# Side-chain swaps in an antibody Fv against a nucleotidyl transferase domain

An arginine on one of the target's helices is the most distinctive residue of this site, flanked in the starting model by acidic side chains of the antibody. The target is a polymerase nucleotidyl transferase domain-containing protein from Rhodospirillales, possibly a single domain of it. All structures and binding effects here are model predictions, and experiments might show otherwise.

Target sequence: MRATVPPDLLDSVVAFFQPQRVILFGSRARGDDGADSDVDLLVVVDDDTPAEKVTLQAGYESRRSYRKAVDVIPVRDSVFRKKRNIVGTLSFSAAHDGVVVYERS

Starting Fv: VH: QVQLQQSGPELVRPGASVKMSCKASGYTFTENTIHWVKQRPGQALEWIGMIIPDDGKTTLNQKFRGKATLNVDKSSNTAYMQLSSLTSEDSAVYYCARAGDGLDYWGQGTTLTVSS VL: DIQMTQSPASLSASVGETVTITCRASENIRYDLTWYQQKQGKSPQLLVYNANTLDEGVPSRFSGSGSGTQFSLKINSLQPEDFGGYFCQHEDMGRLTFGGGTKLEVK

Here is the predicted structure of the unmutated complex.
């Protein structure tokens, strides 16, 4: 079964961050979620992204118009690469259980 | 200090199965994934798959689905790979490696010879 | 699937020369490119990760460069211990892809 993200949510997140990629992870990516399960997005951004955009508040602002529970977590590309093979990190979960739902061309 | 010690060479007949081991030491076994890599004589490295020691979850190269099975035993800090239905194409050196910033530590390799 | 094309397949050089080995990705892989050295009969050893970061203990005569689809490993002033095999590798979402390798031989 193919994991999906609501198009309006994804469009809002991509427009806000202009990221390298967006990775759906957590219960929705594993396919063991219900219809109302939370959406967890890891947003991999360029390393030169301003610090105010690499925050939980920026994650909230990027999806403000979306009415359901969602976590949007920005991470710098270098941090993603550093942590993607460290078990227990969000980057590891995204890299090993996640689905890439957007990638910059 | 980090070491991956692999089991010794294997000589087997076509159609058999083989199980080889990779014992980790010098780090916390459950903190990193273990990858398996095939190399035939004089040829390039070929990725077989990886295993997450913490929960035993695996990801395999599609080419090795049905050929390779990966497991871990957390109590002995050991990763295992079983290869089934062996043919001469399976004769190679097999490496385990730990993933960090790249594959930062490698085992010494296990040589498998499949001979009729 | 992303293809990694490594060139040259074989290279002859003398001690003291400077050589460059290249790796091309079929798609933009940003900085997700790793280099390994493999001496005859030995396991691979990590040289460079993130395209341009030398692993601990790697001599400074090695350098990696590139991003996107074109990557290079440069070895300045070759030493006798530098002859052997070199491989590039990409990692994406836990999956690995290796280049075909370059054999660096003494002339």
């Amino acid at each position: 079964m193919r994991a999906t993200v609501p198009p309006d949510l994804l469009d809002s997140v991509v427009a806000f961050f202009q990221p390298q990629r967006v990775i759906l992870f957590g219960s929705r990516a594993r396919g063991d979620d219900g219809a109302d399960s939370d959406v967890d997005l890891l947003v991999v951004v360029d390393d030169d992204t301003p610090a105010e955009k690499v925050t939980l508040q920026a994650g909230y602002e990027s999806r403000r118009s979306y009415r359901k529970a969602v976590d949007v977590i920005p991470v710098r590309d270098s941090v993603f690469r550093k942590k993607r093979n460290i078990v227990g990190t969000l980057s590891f979960s995204a890299a090993h259980d996640g689905v890439v739902v957007y990638e910059r061309s | 200090q980090v070491q991956l010690q692999q089991s010794g060479p294997e000589l087997v007949r076509p159609g058999a199965s083989v199980k080889m081991s990779c014992k980790a030491s010098g780090y916390t076994f459950t903190e990193n994934t273990i990858h398996w890599v095939k190399q035939r004589p004089g040829q390039a490295l070929e990725w077989i798959g990886m295993i997450i020691p913490d929960d035993g979850k695996t990801t395999l190269n599609q080419k090795f689905r049905g050929k390779a099975t990966l497991n871990v035993d957390k109590s002995s800090n050991t990763a295992y790979m079983q290869l089934s239905s062996l043919t001469s194409e399976d004769s190679a050196v097999y490496y385990c490696a730990r993933a960090g910033d790249g594959l930062d530590y490698w085992g010494q390799g296990t040589t498998l010879t499949v001979s009729s | 699937d992303i293809q990694m094309t490594q060139s040259p397949a074989s290279l002859s050089a003398s001690v003291g020369e400077t050589v460059t080995i290249t790796c091309r990705a079929s798609e933009n892989i940003r900085y997700d490119l790793t280099w390994y050295q493999q001496k005859q009969g030995k396991s691979p050893q990590l040289l460079v990760y993130n395209a341009n970061t030398l692993d601990e203990g790697v001599p400074s005569r090695f350098s990696g460069s590139g991003s996107g689809t074109q990557f290079s490993l440069k070895i300045n002033s070759l030493q006798p211990e530098d002859f052997g095999g070199y491989f590039c590798q990409h990692e994406d979402m836990g999956r690995l892809t290796f280049g075909g390798g370059t054999k660096l031989e003494v002339k």

Numbering is sequential along each chain. The arginine is target Arg84, paired with light-chain Asp32 and Glu91. The heavy chain meets target Lys82, the Asn85–Val87 loop and a helical stretch bearing Phe92, His96 and Asp97. Each candidate is built on and compared with the incumbent, the best design so far, and its swaps are kept only if it takes over.

(1) Heavy-chain Lys57 to Tyr and Asp101 to Gln greatly reduce predicted binding. The original residues form salt bridges with target Asp97 and Lys82, respectively. Neither replacement is charged, which may explain the loss, but the candidate cannot be placed reliably on the target.

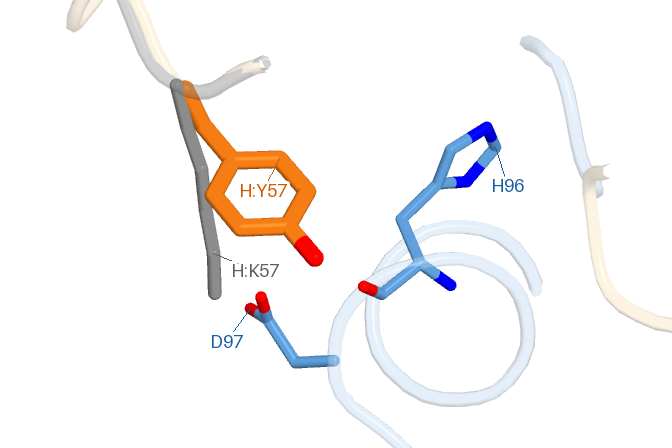
Heavy-chain Lys57 to Tyr, laid onto the earlier design's pose near target His96 and Asp97, with the old side chain gray, the new one orange and target residues blue. These views use one predicted model apiece and draw its polar contacts as dashes; a bond that most other predictions lack is treated as absent in the text.

(2) The variant with heavy-chain Glu31 to Asp and light-chain Asn50 to Leu is, as modelled, a far weaker binder. Glu31 hydrogen-bonds to target Val87 backbone to backbone, which Asp could also do. Leucine's side chain cannot reproduce the hydrogen bond from Asn50 to target Arg81, but without a dependable pose the cause stays open.

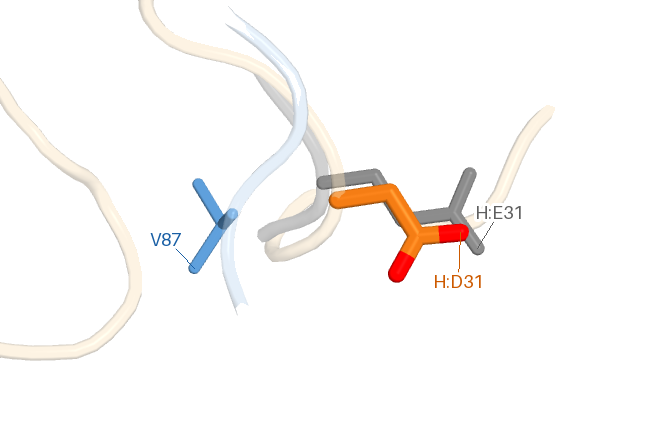
Heavy-chain Glu31 to Asp beside target Val87.

(3) With heavy-chain Ile52 to Leu and Gly100 to Leu, the Fv is expected to hold the target much less firmly. Ile52 rests against target Phe92 and His96, while Gly100 only grazes target Asn85. Altered branching or added bulk could spoil the fit, though the model settles on no clear arrangement.

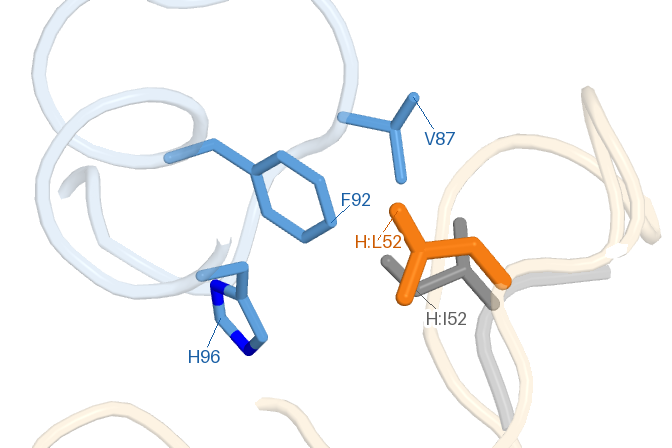
Heavy-chain Ile52 to Leu with target Val87, Phe92 and His96.

(4) Heavy-chain Thr30 to Val with light-chain Met93 to Phe, against the incumbent, is computed to be far weaker. Thr30 hardly reaches target Val87, whereas Met93 nestles among target Ile23, Ala95, Gly98 and Val100. A rigid ring may not fit where flexible methionine does, but the new pose is too uncertain to tell.

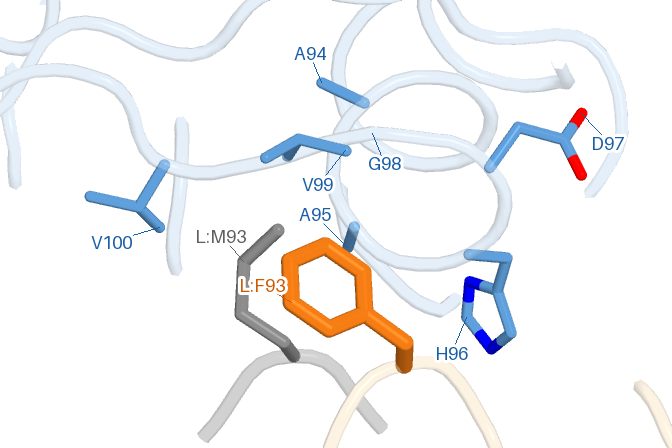
Light-chain Met93 to Phe beside target residues Ala94 through Val100.

(5) Heavy-chain Lys57 to Arg and light-chain Met93 to Ile are together strongly unfavorable for predicted binding. Arginine retains the charge that pairs with target Asp97, while isoleucine puts a shorter, branched side chain in methionine's nonpolar niche. Again no trustworthy pose emerges.

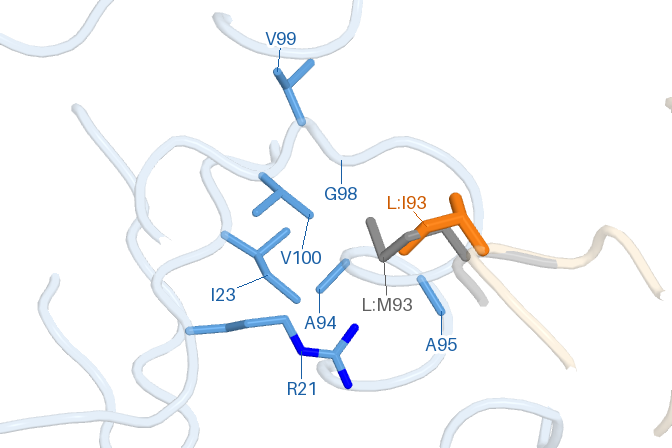
Light-chain Met93 to Ile near target Arg21, Ile23, Ala95 and Val100.

(6) Heavy-chain Lys57 to Arg and Gly100 to Ser improve predicted binding, and this candidate becomes the incumbent. Arg57 keeps the salt bridge with target Asp97, and Ser100 turns a glancing contact with target Asn85 into a backbone hydrogen bond. Either swap may contribute. Since Arg57 is tolerated here, Ile93 is the likelier liability in candidate 5.

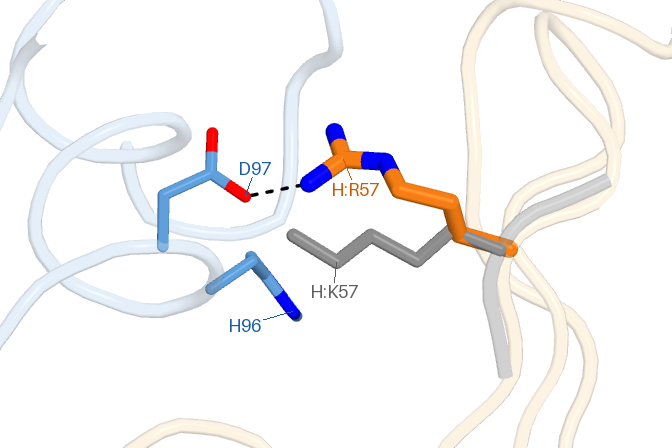
Heavy-chain Lys57 to Arg with target His96 and Asp97.

(7) The variant carrying heavy-chain Glu31 to Met and light-chain Asp32 to Glu appears in the model to bind far more weakly. Met31 preserves the backbone bond to target Val87. Glu32 still lies against target Arg81 and pairs with Arg84, but the longer acid comes close to target Asp77, which probably repels it. Heavy-chain Asp101 also loses its salt bridge with target Lys82.

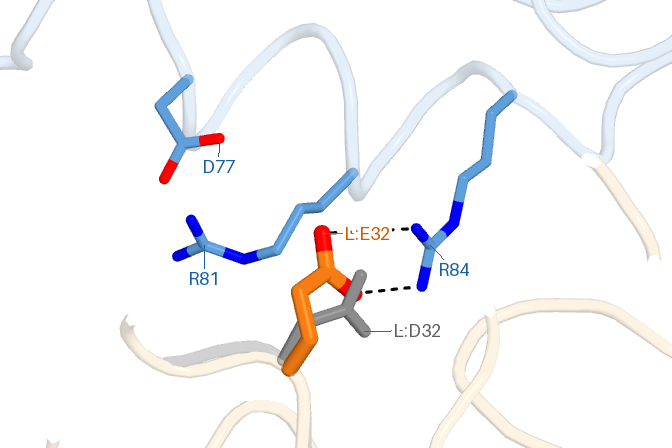
Light-chain Asp32 to Glu among target Asp77, Arg81 and Arg84.

(8) With light-chain Arg30 to Asn and Asp92 to Trp, the predicted hold on the target is less firm. Arg30 lies along target Gln20, hydrogen-bonds to it and pairs with target Asp77, although it sits near the like charge of target Arg21. Asn30 merely brushes Gln20 and Arg21. Trp92 trades a salt bridge with Arg21 for contact with target Val100, which seemingly does not repay the combined losses.

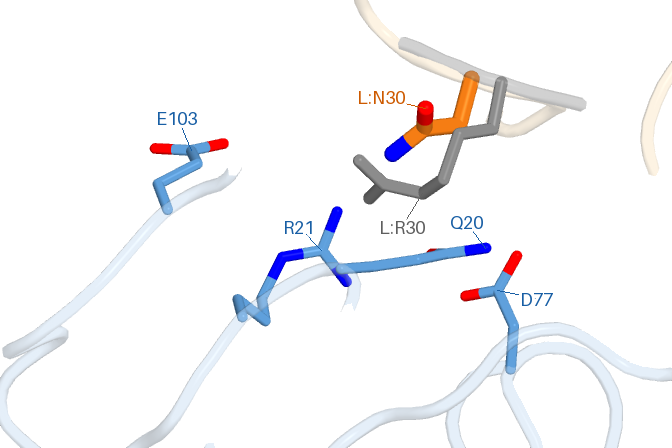
Light-chain Arg30 to Asn near target Gln20, Arg21, Asp77 and Glu103.

(9) Heavy-chain Glu31 to Lys with light-chain Arg30 to Tyr is computed to be stronger than the incumbent and replaces it. Lys31 keeps the backbone bond to target Val87 despite the charge reversal. Tyr30 gives up the hydrogen bond to target Gln20 and the salt bridge with Asp77, but still lies against Gln20 and brings no positive charge near target Arg21. That relief may help, though neither swap is tested alone.

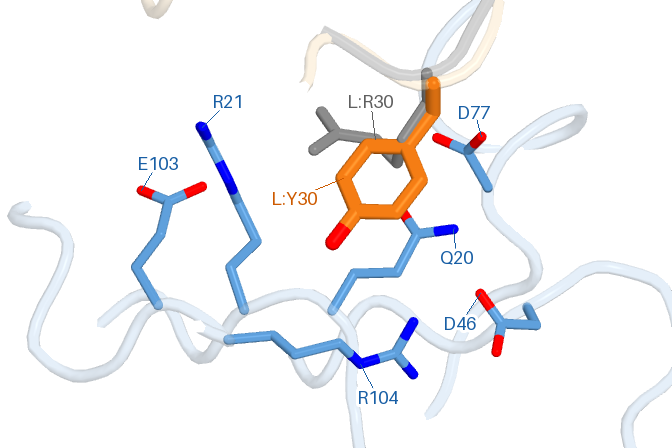
Light-chain Arg30 to Tyr near target Gln20, Arg21, Asp77 and Arg104.

(10) Heavy-chain Arg57 to Lys and light-chain Met93 to Leu are unfavorable for modelled binding. Lys57 retains the salt bridge with target Asp97 and adds a hydrogen bond to the backbone of target His96. Leu93 keeps target Ala95 but loses Ile23, Gly98 and Val100, making poorer packing the more plausible cause.

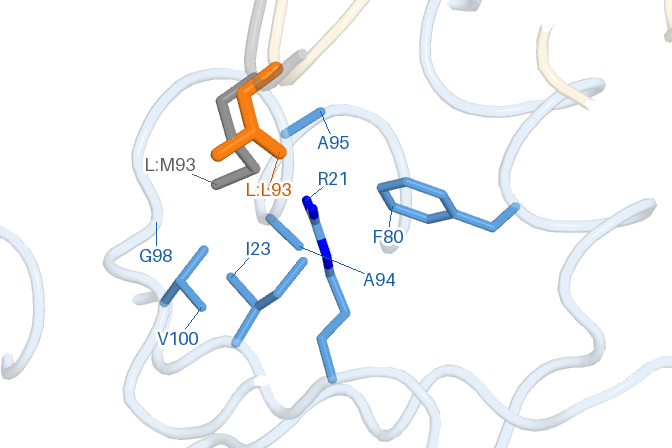
Light-chain Met93 to Leu with target Ile23, Ala95, Gly98 and Val100.

(11) Heavy-chain Lys31 to Tyr and light-chain Asn50 to Gly do essentially nothing to predicted binding, so the incumbent stays. The backbone bond to target Val87 persists. Gly50 loses the hydrogen bond to target Arg81, and light-chain Met93 slips off target Gly98. Perhaps in compensation, heavy-chain Asp101 gains packing and a salt bridge with Arg81, and heavy-chain Thr33 hydrogen-bonds to target Asn85.

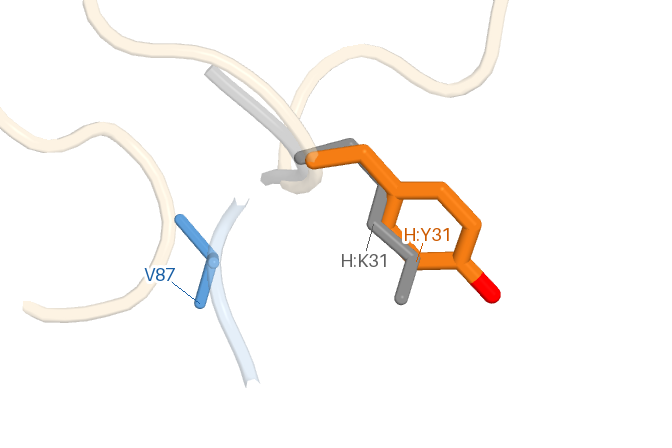
Heavy-chain Lys31 to Tyr beside target Val87.

(12) The variant with heavy-chain Ile52 to Gly and light-chain Tyr31 to Asp is modelled as a much weaker binder. Glycine gives up the packing against target Phe92 and His96. Where Tyr31 only skims target Arg81, Asp31 makes a salt bridge and a backbone hydrogen bond, and light-chain Asp32 now pairs with Arg81 too. However, Asp31 lies near target Asp77, and this repulsion or the lost packing probably outweighs the gains.

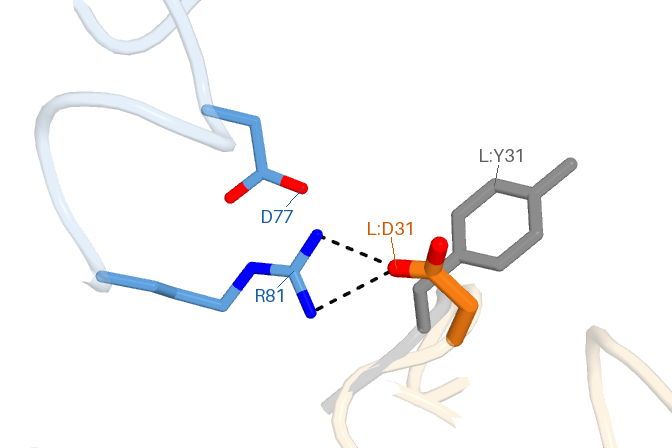
Light-chain Tyr31 to Asp with target Asp77 and Arg81.

(13) With heavy-chain Thr33 to Ile and Ser100 to Asn, the Fv is predicted to hold the target about as firmly, and neither swap is kept. Ile33 extends the contact with target Phe92 to His96, but heavy-chain Met50 loses its own contact with His96. Asn100 forfeits the backbone hydrogen bond to target Asn85. Gains and losses may cancel.

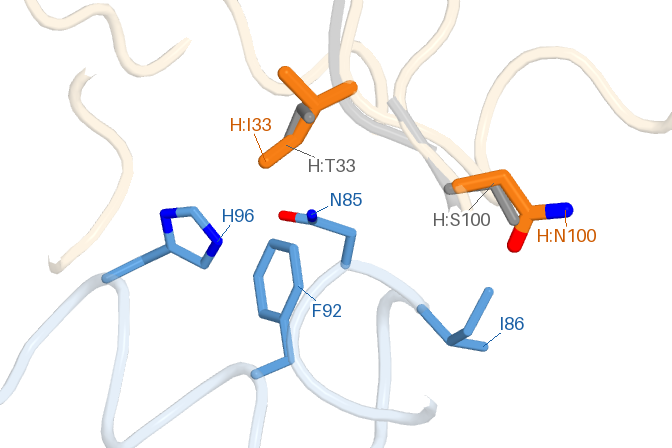
Heavy-chain Thr33 to Ile and Ser100 to Asn with target Asn85, Ile86, Phe92 and His96.

(14) Heavy-chain Lys31 to Trp with light-chain Glu91 to Leu is computed to be far weaker than the incumbent. Trp31 keeps the backbone bond to target Val87. Leu91 retains packing and a backbone hydrogen bond with target Arg84, but loses the salt bridge to it and the hydrogen bond to target Asn85. The missing carboxylate is the likely reason.

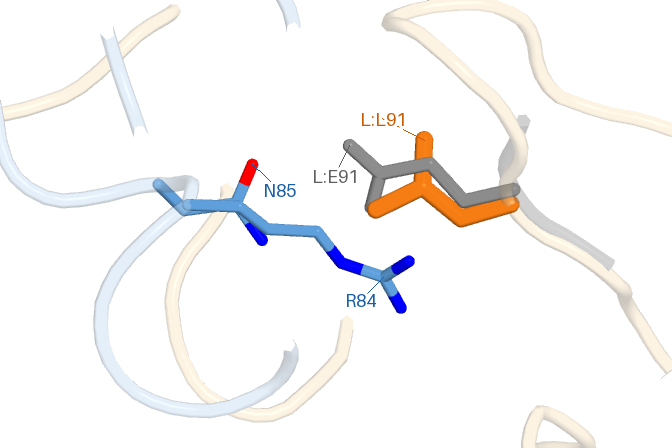
Light-chain Glu91 to Leu with target Arg84 and Asn85.

(15) Heavy-chain Lys31 to Asn and light-chain Met93 to Leu are unfavorable for predicted binding. Asn31 leaves the backbone bond to target Val87 intact, while Leu93 again rests on target Ala95 alone. The same loss alongside a different second swap strengthens the case for methionine.

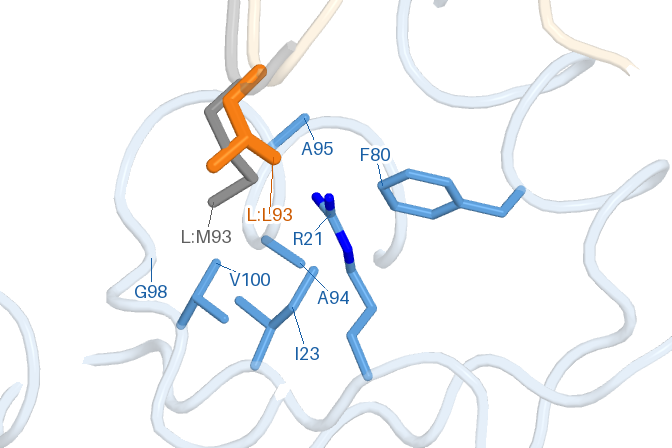
Light-chain Met93 to Leu near target Ile23, Phe80, Ala95 and Val100.

(16) Heavy-chain Asn32 to Ser and Asp101 to Glu improve predicted binding and give a new incumbent. Ser32, like Asn32, sits at the fringe of target Asn85 and Val87. Glu101 lies against target Lys82 in place of the salt bridge that Asp101 makes. These contacts do not clearly explain the gain.

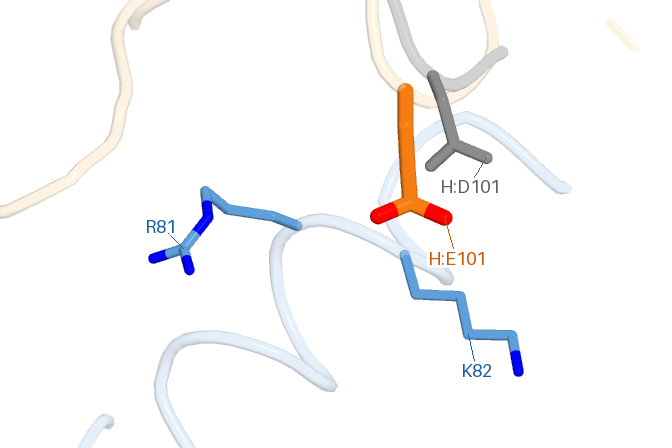
Heavy-chain Asp101 to Glu with target Arg81 and Lys82.

(17) The variant with heavy-chain Ser32 to Thr and light-chain Tyr30 to Phe is, as modelled, no different as a binder, and the incumbent stands. Thr32 remains marginal to target Asn85 and Val87. Phe30 keeps the contact with target Gln20 and also meets target Arg104, suggesting that the tyrosine hydroxyl is dispensable.

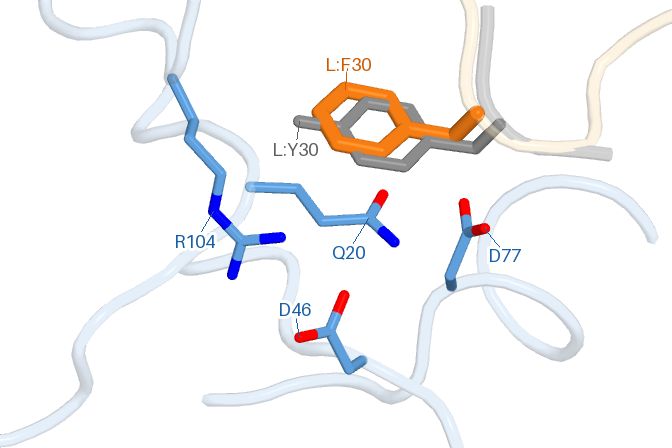
Light-chain Tyr30 to Phe with target Gln20, Asp46, Asp77 and Arg104.

The best design overall is candidate 16, which carries heavy-chain Lys31, Ser32, Arg57, Ser100 and Glu101, and light-chain Tyr30. It is predicted to bind far better than the start, with a confidently modelled interface.

Final Fv: VH: QVQLQQSGPELVRPGASVKMSCKASGYTFTKSTIHWVKQRPGQALEWIGMIIPDDGRTTLNQKFRGKATLNVDKSSNTAYMQLSSLTSEDSAVYYCARASEGLDYWGQGTTLTVSS VL: DIQMTQSPASLSASVGETVTITCRASENIYYDLTWYQQKQGKSPQLLVYNANTLDEGVPSRFSGSGSGTQFSLKINSLQPEDFGGYFCQHEDMGRLTFGGGTKLEVK

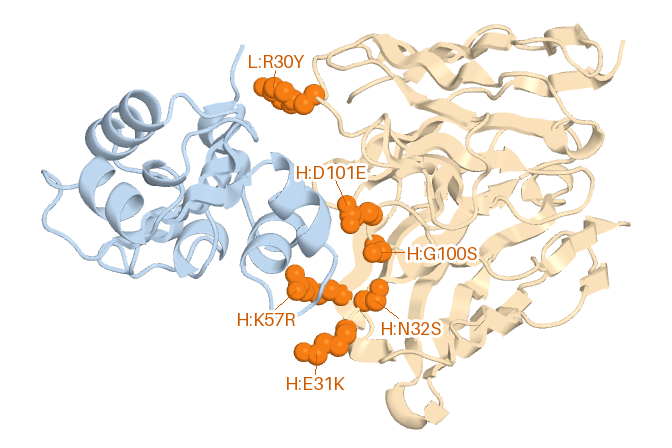
The final complex, with the target pale blue, the binder pale orange and side chains that differ from the start shown as orange spheres.

Because every swap comes paired, preferences at single positions are inferences. On the light chain, the predictions favor Glu91 and the short acid Asp32 around target Arg84, Asp92 opposite target Arg21, and an aromatic ring at position 30 against target Gln20. They also favor flexible Met93 among target Ile23, Ala95, Gly98 and Val100.

On the heavy chain, they favor Ile52 against target Phe92 and His96, supported by Thr33 and Met50, and a positive charge at position 57 facing target Asp97. Small, polar Ser100 suits target Asn85, and Glu101 suits target Lys82. Position 31 binds target Val87 through its backbone and accepts either Lys or Tyr.

The predictions argue against bringing acids close to target Asp77, removing the charge at light-chain 91, putting branched or aromatic residues at light-chain 93, and stripping the side chain from heavy-chain 52.